Side-chain substitutions in a nanobody against a bacterial nucleotidyl transferase domain

The target is a bacterial polymerase nucleotidyl transferase domain-containing protein.

Target sequence: MNRDEIIKTLQAREGDLRARGVTHAALFGSVARGEQRPDSDIDILVDLDPDIVATMFDYAGVKDYVASLFHTSVDVIDRDALKPRLRRRVATDAIYAF

Starting nanobody, numbered sequentially along the chain: QVQLVESGGGLVQAGGSLRLSCAASGSTSGIYHMGWYRQAPGKQRELVAAISREGITEYGDFVKGRFTISRGNAKNTVYLQMNSLSVEDTAVYYCAALVHLAGAGLQDYWGQGTQVTVSS

Modelled complex:
Amino acid sequence: MNRDEIIKTLQAREGDLRARGVTHAALFGSVARGEQRPDSDIDILVDLDPDIVATMFDYAGVKDYVASLFHTSVDVIDRDALKPRLRRRVATDAIYAF
Amino acid sequence: QVQLVESGGGLVQAGGSLRLSCAASGSTSGIYHMGWYRQAPGKQRELVAAISREGITEYGDFVKGRFTISRGNAKNTVYLQMNSLSVEDTAVYYCAALVHLAGAGLQDYWGQGTQVTVSS
Repeated sequence: MNRDEIIKTLQAREGDLRARGVTHAALFGSVARGEQRPDSDIDILVDLDPDIVATMFDYAGVKDYVASLFHTSVDVIDRDALKPRLRRRVATDAIYAF
Repeated sequence: QVQLVESGGGLVQAGGSLRLSCAASGSTSGIYHMGWYRQAPGKQRELVAAISREGITEYGDFVKGRFTISRGNAKNTVYLQMNSLSVEDTAVYYCAALVHLAGAGLQDYWGQGTQVTVSS
């Protein structure tokens, strides 16, 4: 699945993602750079609303839902969990769906 | 950084019981919840049970009252008591910790997993 297809998939599911507490979603990493291998993970960066994502089950639900959208392994990463240096690196690659 | 070490997995007959243990070490002050996931071959990981710092528990629907999560005396240890096991409970069980990092970001940490095999 190429980066444009991934972005369109995320955009198509924006309503469901927002209902689960995802306020922004972006593709980053090797797929965003066009450098993916056949076994590359899809790296998804998310902003999370702490009023909606309050428990471990809420957090797991977001990760499970995003993973269900794709047939390839998906890593879901809270943007606020990144260290500042890594956050800046990821921002240069990131392609926002919303 | 948080390290998690599971123990207590093994082979058990259907209808039997196992108790899993998990100890967290490292930078444990930010641990907000601890819990257990499982992953069977060909399936996605699923959250089995979680317990908050305050002791509030939640369970996946498939648990149906058969499992109980609890905290040890040192609050960085959790247990999963699994009763009435069936073949469909066969999986690798992973301990996980959900941490609030400074600045409110969420990060999960995972152990290496312990195999639970339920035979008929």

All structures and binding effects described here are computed, and none has been measured.

The first trial makes the substitution H33F in the binder's CDR1, and the result is expected to be a much weaker binder than the start. His33 rests against target Met56, whereas the phenylalanine variant cannot be placed reliably on the target. Phenylalanine usually suits a methionine neighbour, so this contact does not explain the loss. The start remains the running best.

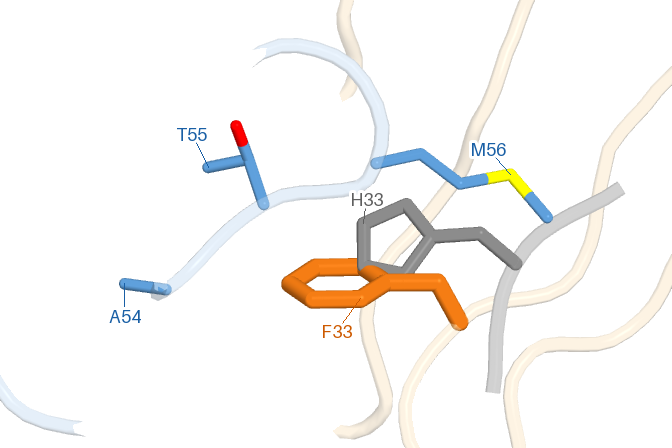
H33F beside target Ala54, Thr55 and Met56, with the old side chain in gray, the new one in orange and the target's residues in blue. Here and below, any dashes link polar atoms that lie close in one sampled model; the description keeps to bonds found in a majority of the models.

Trial 2 puts E58F into CDR2 and is expected to give a far weaker binder. Glu58 hydrogen-bonds to target Thr55 and lies against both Thr55 and Phe57. With phenylalanine, no dependable arrangement of the complex emerges. A rigid, nonpolar ring may be a poor substitute here for a flexible side chain with a polar tip.

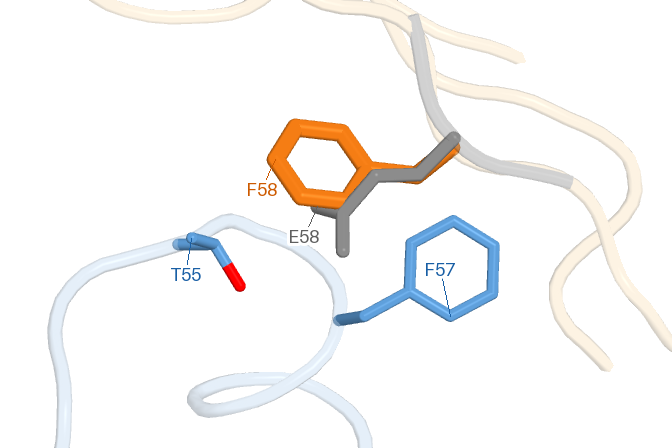
E58F near target Thr55 and Phe57, with the variant laid onto the earlier design's pose.

With T57A, also in CDR2, trial 3 is expected to yield a stronger binder. Neither threonine nor alanine keeps a consistent contact with the target. Removing the branched side chain might let the loop settle differently, but the contacts offer no direct explanation. This variant becomes the running best.

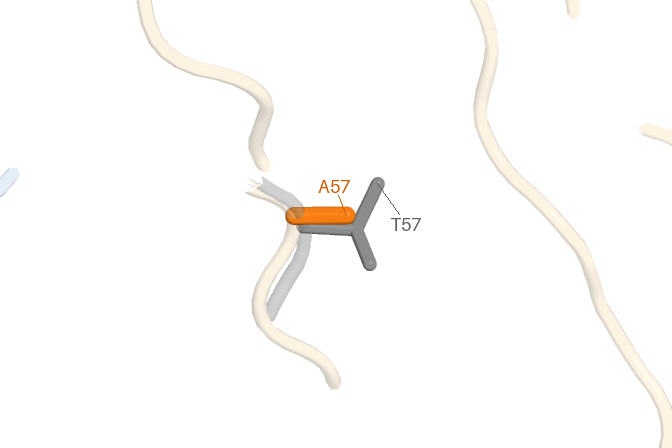
T57A, with no target residue close enough to be drawn.

Trial 4 adds G103I in CDR3, for what is expected to be a much weaker binder. Gly103 only grazes target Asp80, and the isoleucine variant has no well-defined position on the target. The loop may need glycine's backbone freedom, or it may lack room for a branched side chain.

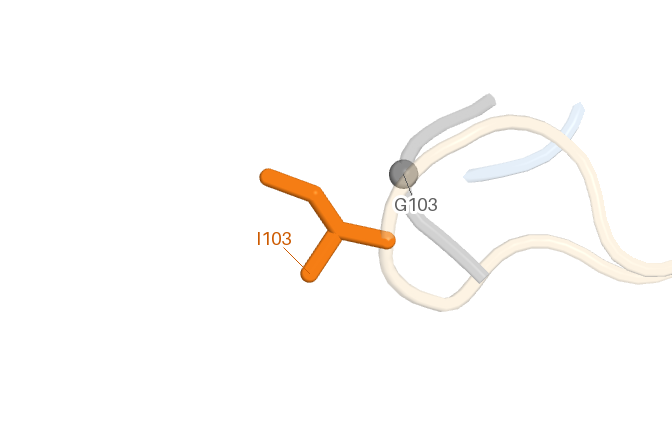
G103I, with no target residue within drawing range.

Trial 5, A96Y at the base of CDR3, is expected to produce a far weaker binder. Ala96 lightly touches target Met56, and with tyrosine the binding geometry becomes uncertain. Since several binder side chains already surround that methionine, a large ring probably crowds the site.

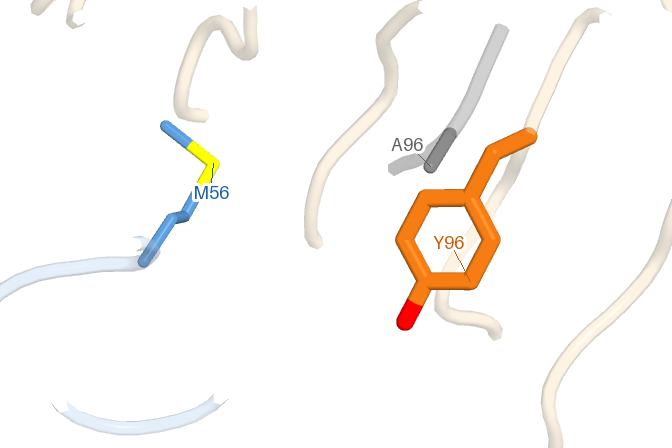
A96Y beside target Met56.

Trial 6 repeats H33F, now on the design carrying Ala57, and this time the variant is expected to be a stronger binder. In this background His33 lies against target Thr55 and Met56, and Phe33 keeps both contacts. Two hydrogen bonds disappear elsewhere, from binder Tyr32 to the backbone of target Ala54 and from binder Glu58 to target Thr55. A more hydrophobic ring beside the methionine may outweigh their loss.

Only T57A separates this variant from that of trial 1. The contacts do not show why it matters, but the pair illustrates that a substitution's predicted effect can depend on the surrounding sequence. The running best now carries T57A and H33F.

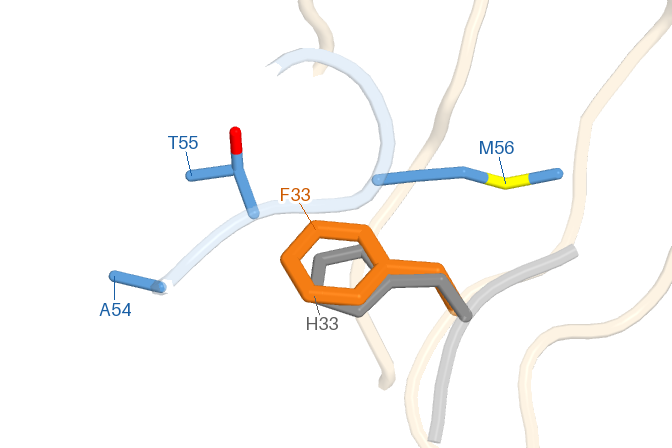
H33F in the Ala57 background, with target Ala54, Thr55 and Met56.

In trial 7, the CDR2 substitution E58Y is expected to make a much weaker binder. Glu58 still leans on target Phe57 in the running best, while the tyrosine variant finds no convincing fit. The hydrogen bond to target Thr55 is already absent, so its loss cannot account for this result.

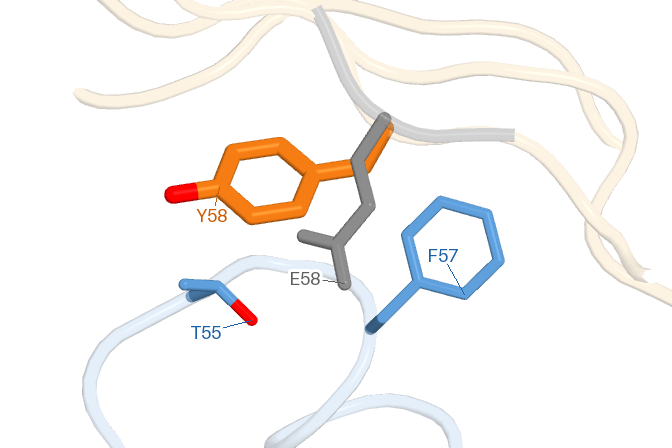
E58Y near target Thr55 and Phe57, with the variant superimposed on the earlier design's pose.

Trial 8 makes E58I, and a far weaker binder is expected. Glutamate's contact with target Phe57 again gives way to a complex that cannot be modelled with confidence. Phenylalanine, tyrosine and isoleucine all remove a charge and add bulk near the backbone, which suggests that glutamate's charge, its slim shape or both matter here.

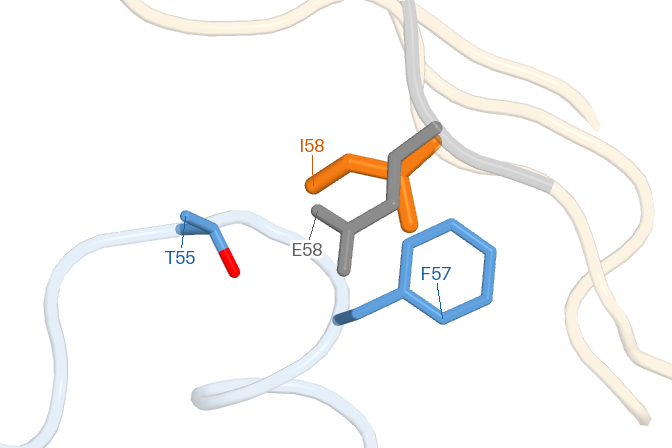
E58I near target Thr55 and Phe57, shown on the earlier design's pose.

The CDR1 variant of trial 9, F33Y, is expected to be a much weaker binder. Tyr33 meets target Thr55 and Met56 just as Phe33 does, so the contacts alone do not explain the difference. One possibility is that the added hydroxyl is shielded from water without gaining a hydrogen-bond partner.

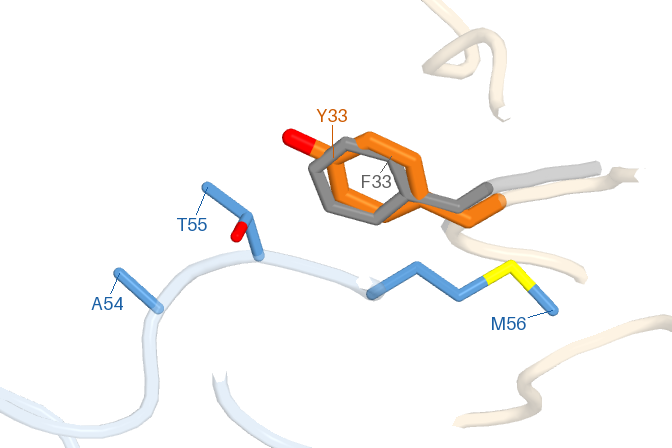
F33Y beside target Ala54, Thr55 and Met56.

Trial 10 changes the neighbouring residue with Y32F and is expected to give a weaker binder. Tyr32 only brushes target Ala54, whereas Phe32 sits against target Tyr59 in a shifted pose. Binder Ser52 and Glu58 gain contacts with target Met56, including a hydrogen bond from Glu58 to its backbone. Meanwhile binder Phe33, Tyr37 and Leu47 lose target Thr55, Ala60 and Met56, respectively. The new contacts apparently do not repay the loss of the old ones.

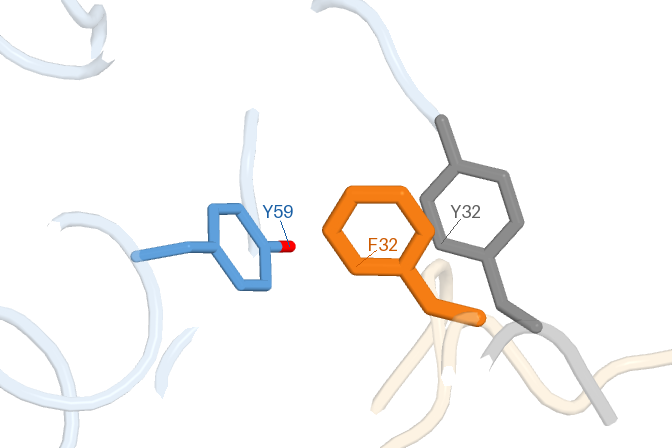
Y32F with target Tyr59, the old binder laid onto the new pose.

In trial 11, Y59K replaces the binder's own Tyr59, in CDR2, and the product is expected to be a far weaker binder. Tyrosine and lysine both make only marginal contact with target Phe57, which leaves the drop unexplained. The ring may help support the nanobody's own structure.

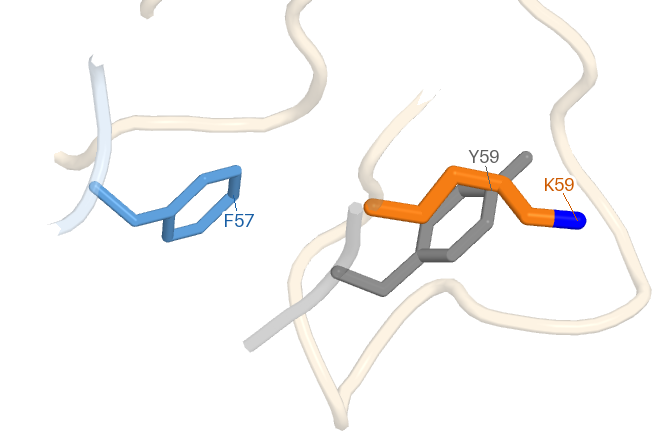
Binder substitution Y59K beside target Phe57.

Trial 12 introduces L106R in CDR3, and a weaker binder is expected. Leu106 lies against target Tyr59, and its backbone hydrogen-bonds to Asp78 on a target strand. The arginine variant adopts a different pose, with Arg106 just reaching target Asp75. A long, charged side chain seems unable to replace leucine's nonpolar fit against the ring, even with acidic residues nearby.

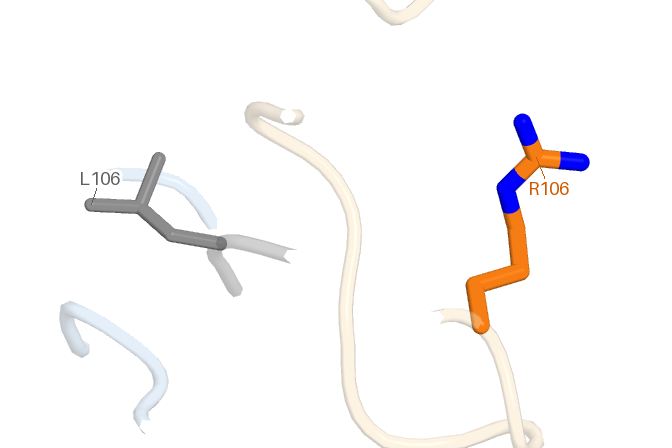
L106R, with the old binder laid onto the new pose and no target residue near enough to be drawn.

Shortening a CDR3 side chain with L98V, trial 13 is expected to yield a much weaker binder. Leu98 spans Met56 and Tyr59, about a turn apart on a target helix, while the valine variant has no reliable placement. Valine is also hydrophobic, but it probably lacks the reach to cover both residues.

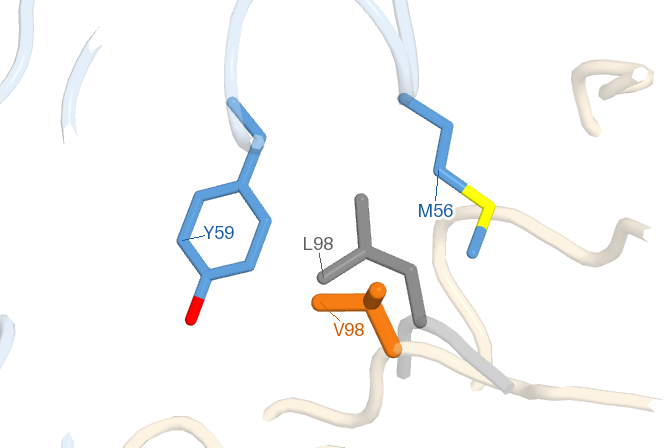
L98V with target Met56 and Tyr59.

Trial 14 returns to CDR1 with F33N, which is expected to make a far weaker binder. Phe33 covers target Thr55 and Met56, and with asparagine the model gives no trustworthy complex. Taken with the tyrosine and histidine variants, this suggests that position 33 prefers a wholly nonpolar ring when Ala57 is present.

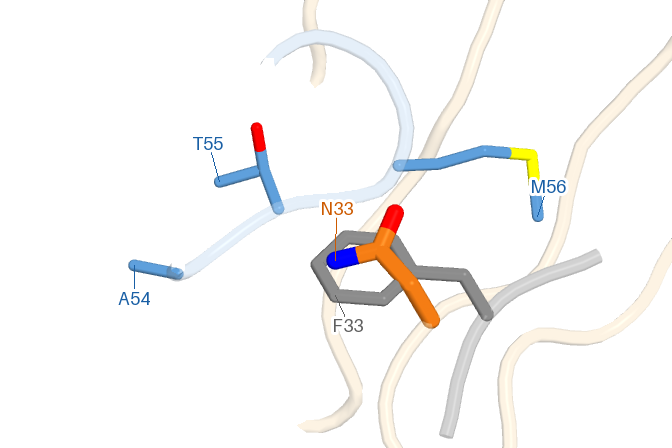
F33N beside target Ala54, Thr55 and Met56.

Trial 15 places H100R in CDR3, and the variant is expected to be a stronger binder. His100 has no lasting contact with the target, whereas Arg100 skims target Pro50 and Val53. Arginine's length may extend the edge of the interface, although such light contacts are thin evidence and no salt bridge appears. H100R joins T57A and H33F in the running best.

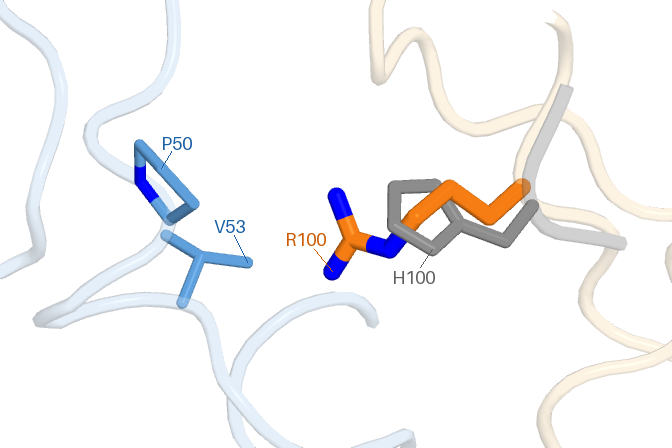
H100R with target Pro50 and Val53.

With Y32L in CDR1, trial 16 is expected to give a stronger binder. Tyr32 makes a glancing contact with target Ala54, and Leu32 keeps no regular contact at all, so no new interaction accounts for the gain. Given the result with phenylalanine, a smaller, nonaromatic side chain may suit the loop better. Y32L is carried forward.

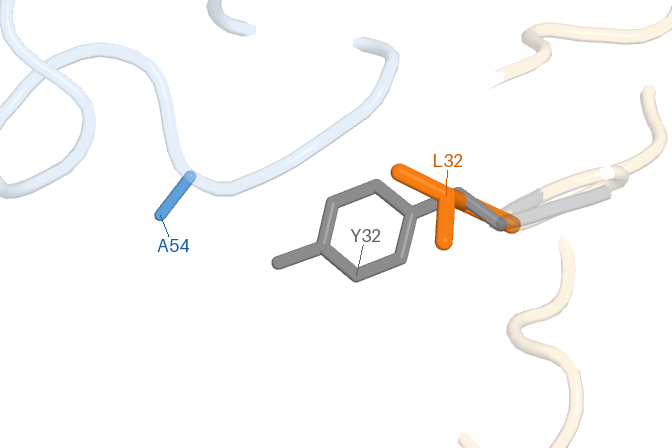
Y32L beside target Ala54.

Trial 17 makes G35Y at the end of CDR1, and the result is expected to be a much weaker binder. Gly35 sits just within reach of target Met56, while Tyr35 grazes target Lys63 in a shifted pose. Binder Phe33 gains target Tyr59, binder Ser52 gains target Met56, and binder Tyr37 forms a hydrogen bond to target Asp64. As in trial 10, binder Phe33, Tyr37 and Leu47 lose target Thr55, Ala60 and Met56, respectively. The ring probably fills space that glycine leaves open for the methionine.

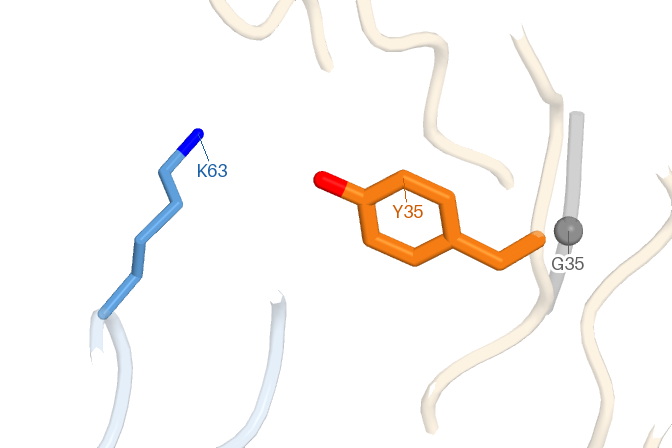
G35Y with target Lys63, the old binder laid onto the new pose.

The best design overall is that of trial 16, which carries Y32L, H33F, T57A and H100R. It is expected to be a far stronger binder than the start, and its interface is modelled with confidence.

Final sequence: QVQLVESGGGLVQAGGSLRLSCAASGSTSGILFMGWYRQAPGKQRELVAAISREGIAEYGDFVKGRFTISRGNAKNTVYLQMNSLSVEDTAVYYCAALVRLAGAGLQDYWGQGTQVTVSS

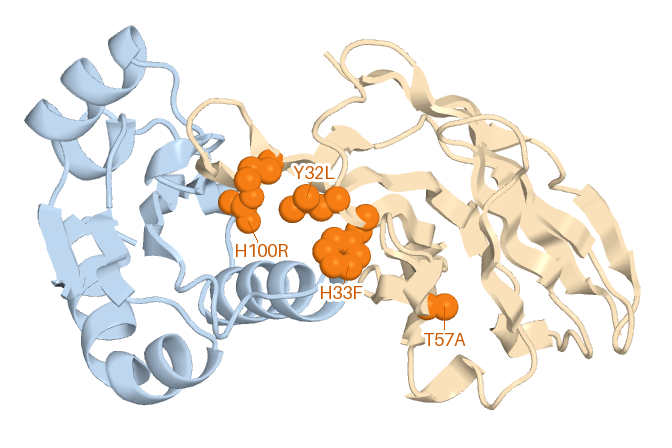
The whole final complex, with the target in pale blue, the binder in pale orange and the side chains that differ from the start as orange spheres.

Against this target, the predictions favor a largely nonpolar surface fitted around the helix bearing Met56, Phe57, Tyr59 and Ala60. Binder Phe33, Tyr37, Leu47, Ala50 and Leu98 surround target Met56, while binder Leu47, Ala50 and Glu58 meet target Phe57. Binder Leu98, Leu106 and Asp108 cover target Tyr59, and binder Leu101 reaches target Ala81. Polar support comes from the backbone hydrogen bond of binder Leu106 to target Asp78 and the salt bridge from binder Asp108 to target Lys63. Binder positions 37, 47, 50, 101 and 108 are never varied, so their roles rest on modelled contacts alone.

Among the binder residues tried, the predictions favor phenylalanine at 33 when alanine occupies 57, glutamate at 58, and leucine at 98 and 106. Where contact is light or absent, they favor leucine at 32, tyrosine at 59 and arginine at 100. They disfavor bulky replacements for Gly35, Ala96 and Gly103, aromatic or branched nonpolar groups at 58, polar replacements for Phe33, and substitutions that gain new contacts by moving the nanobody off its original seat on the helix.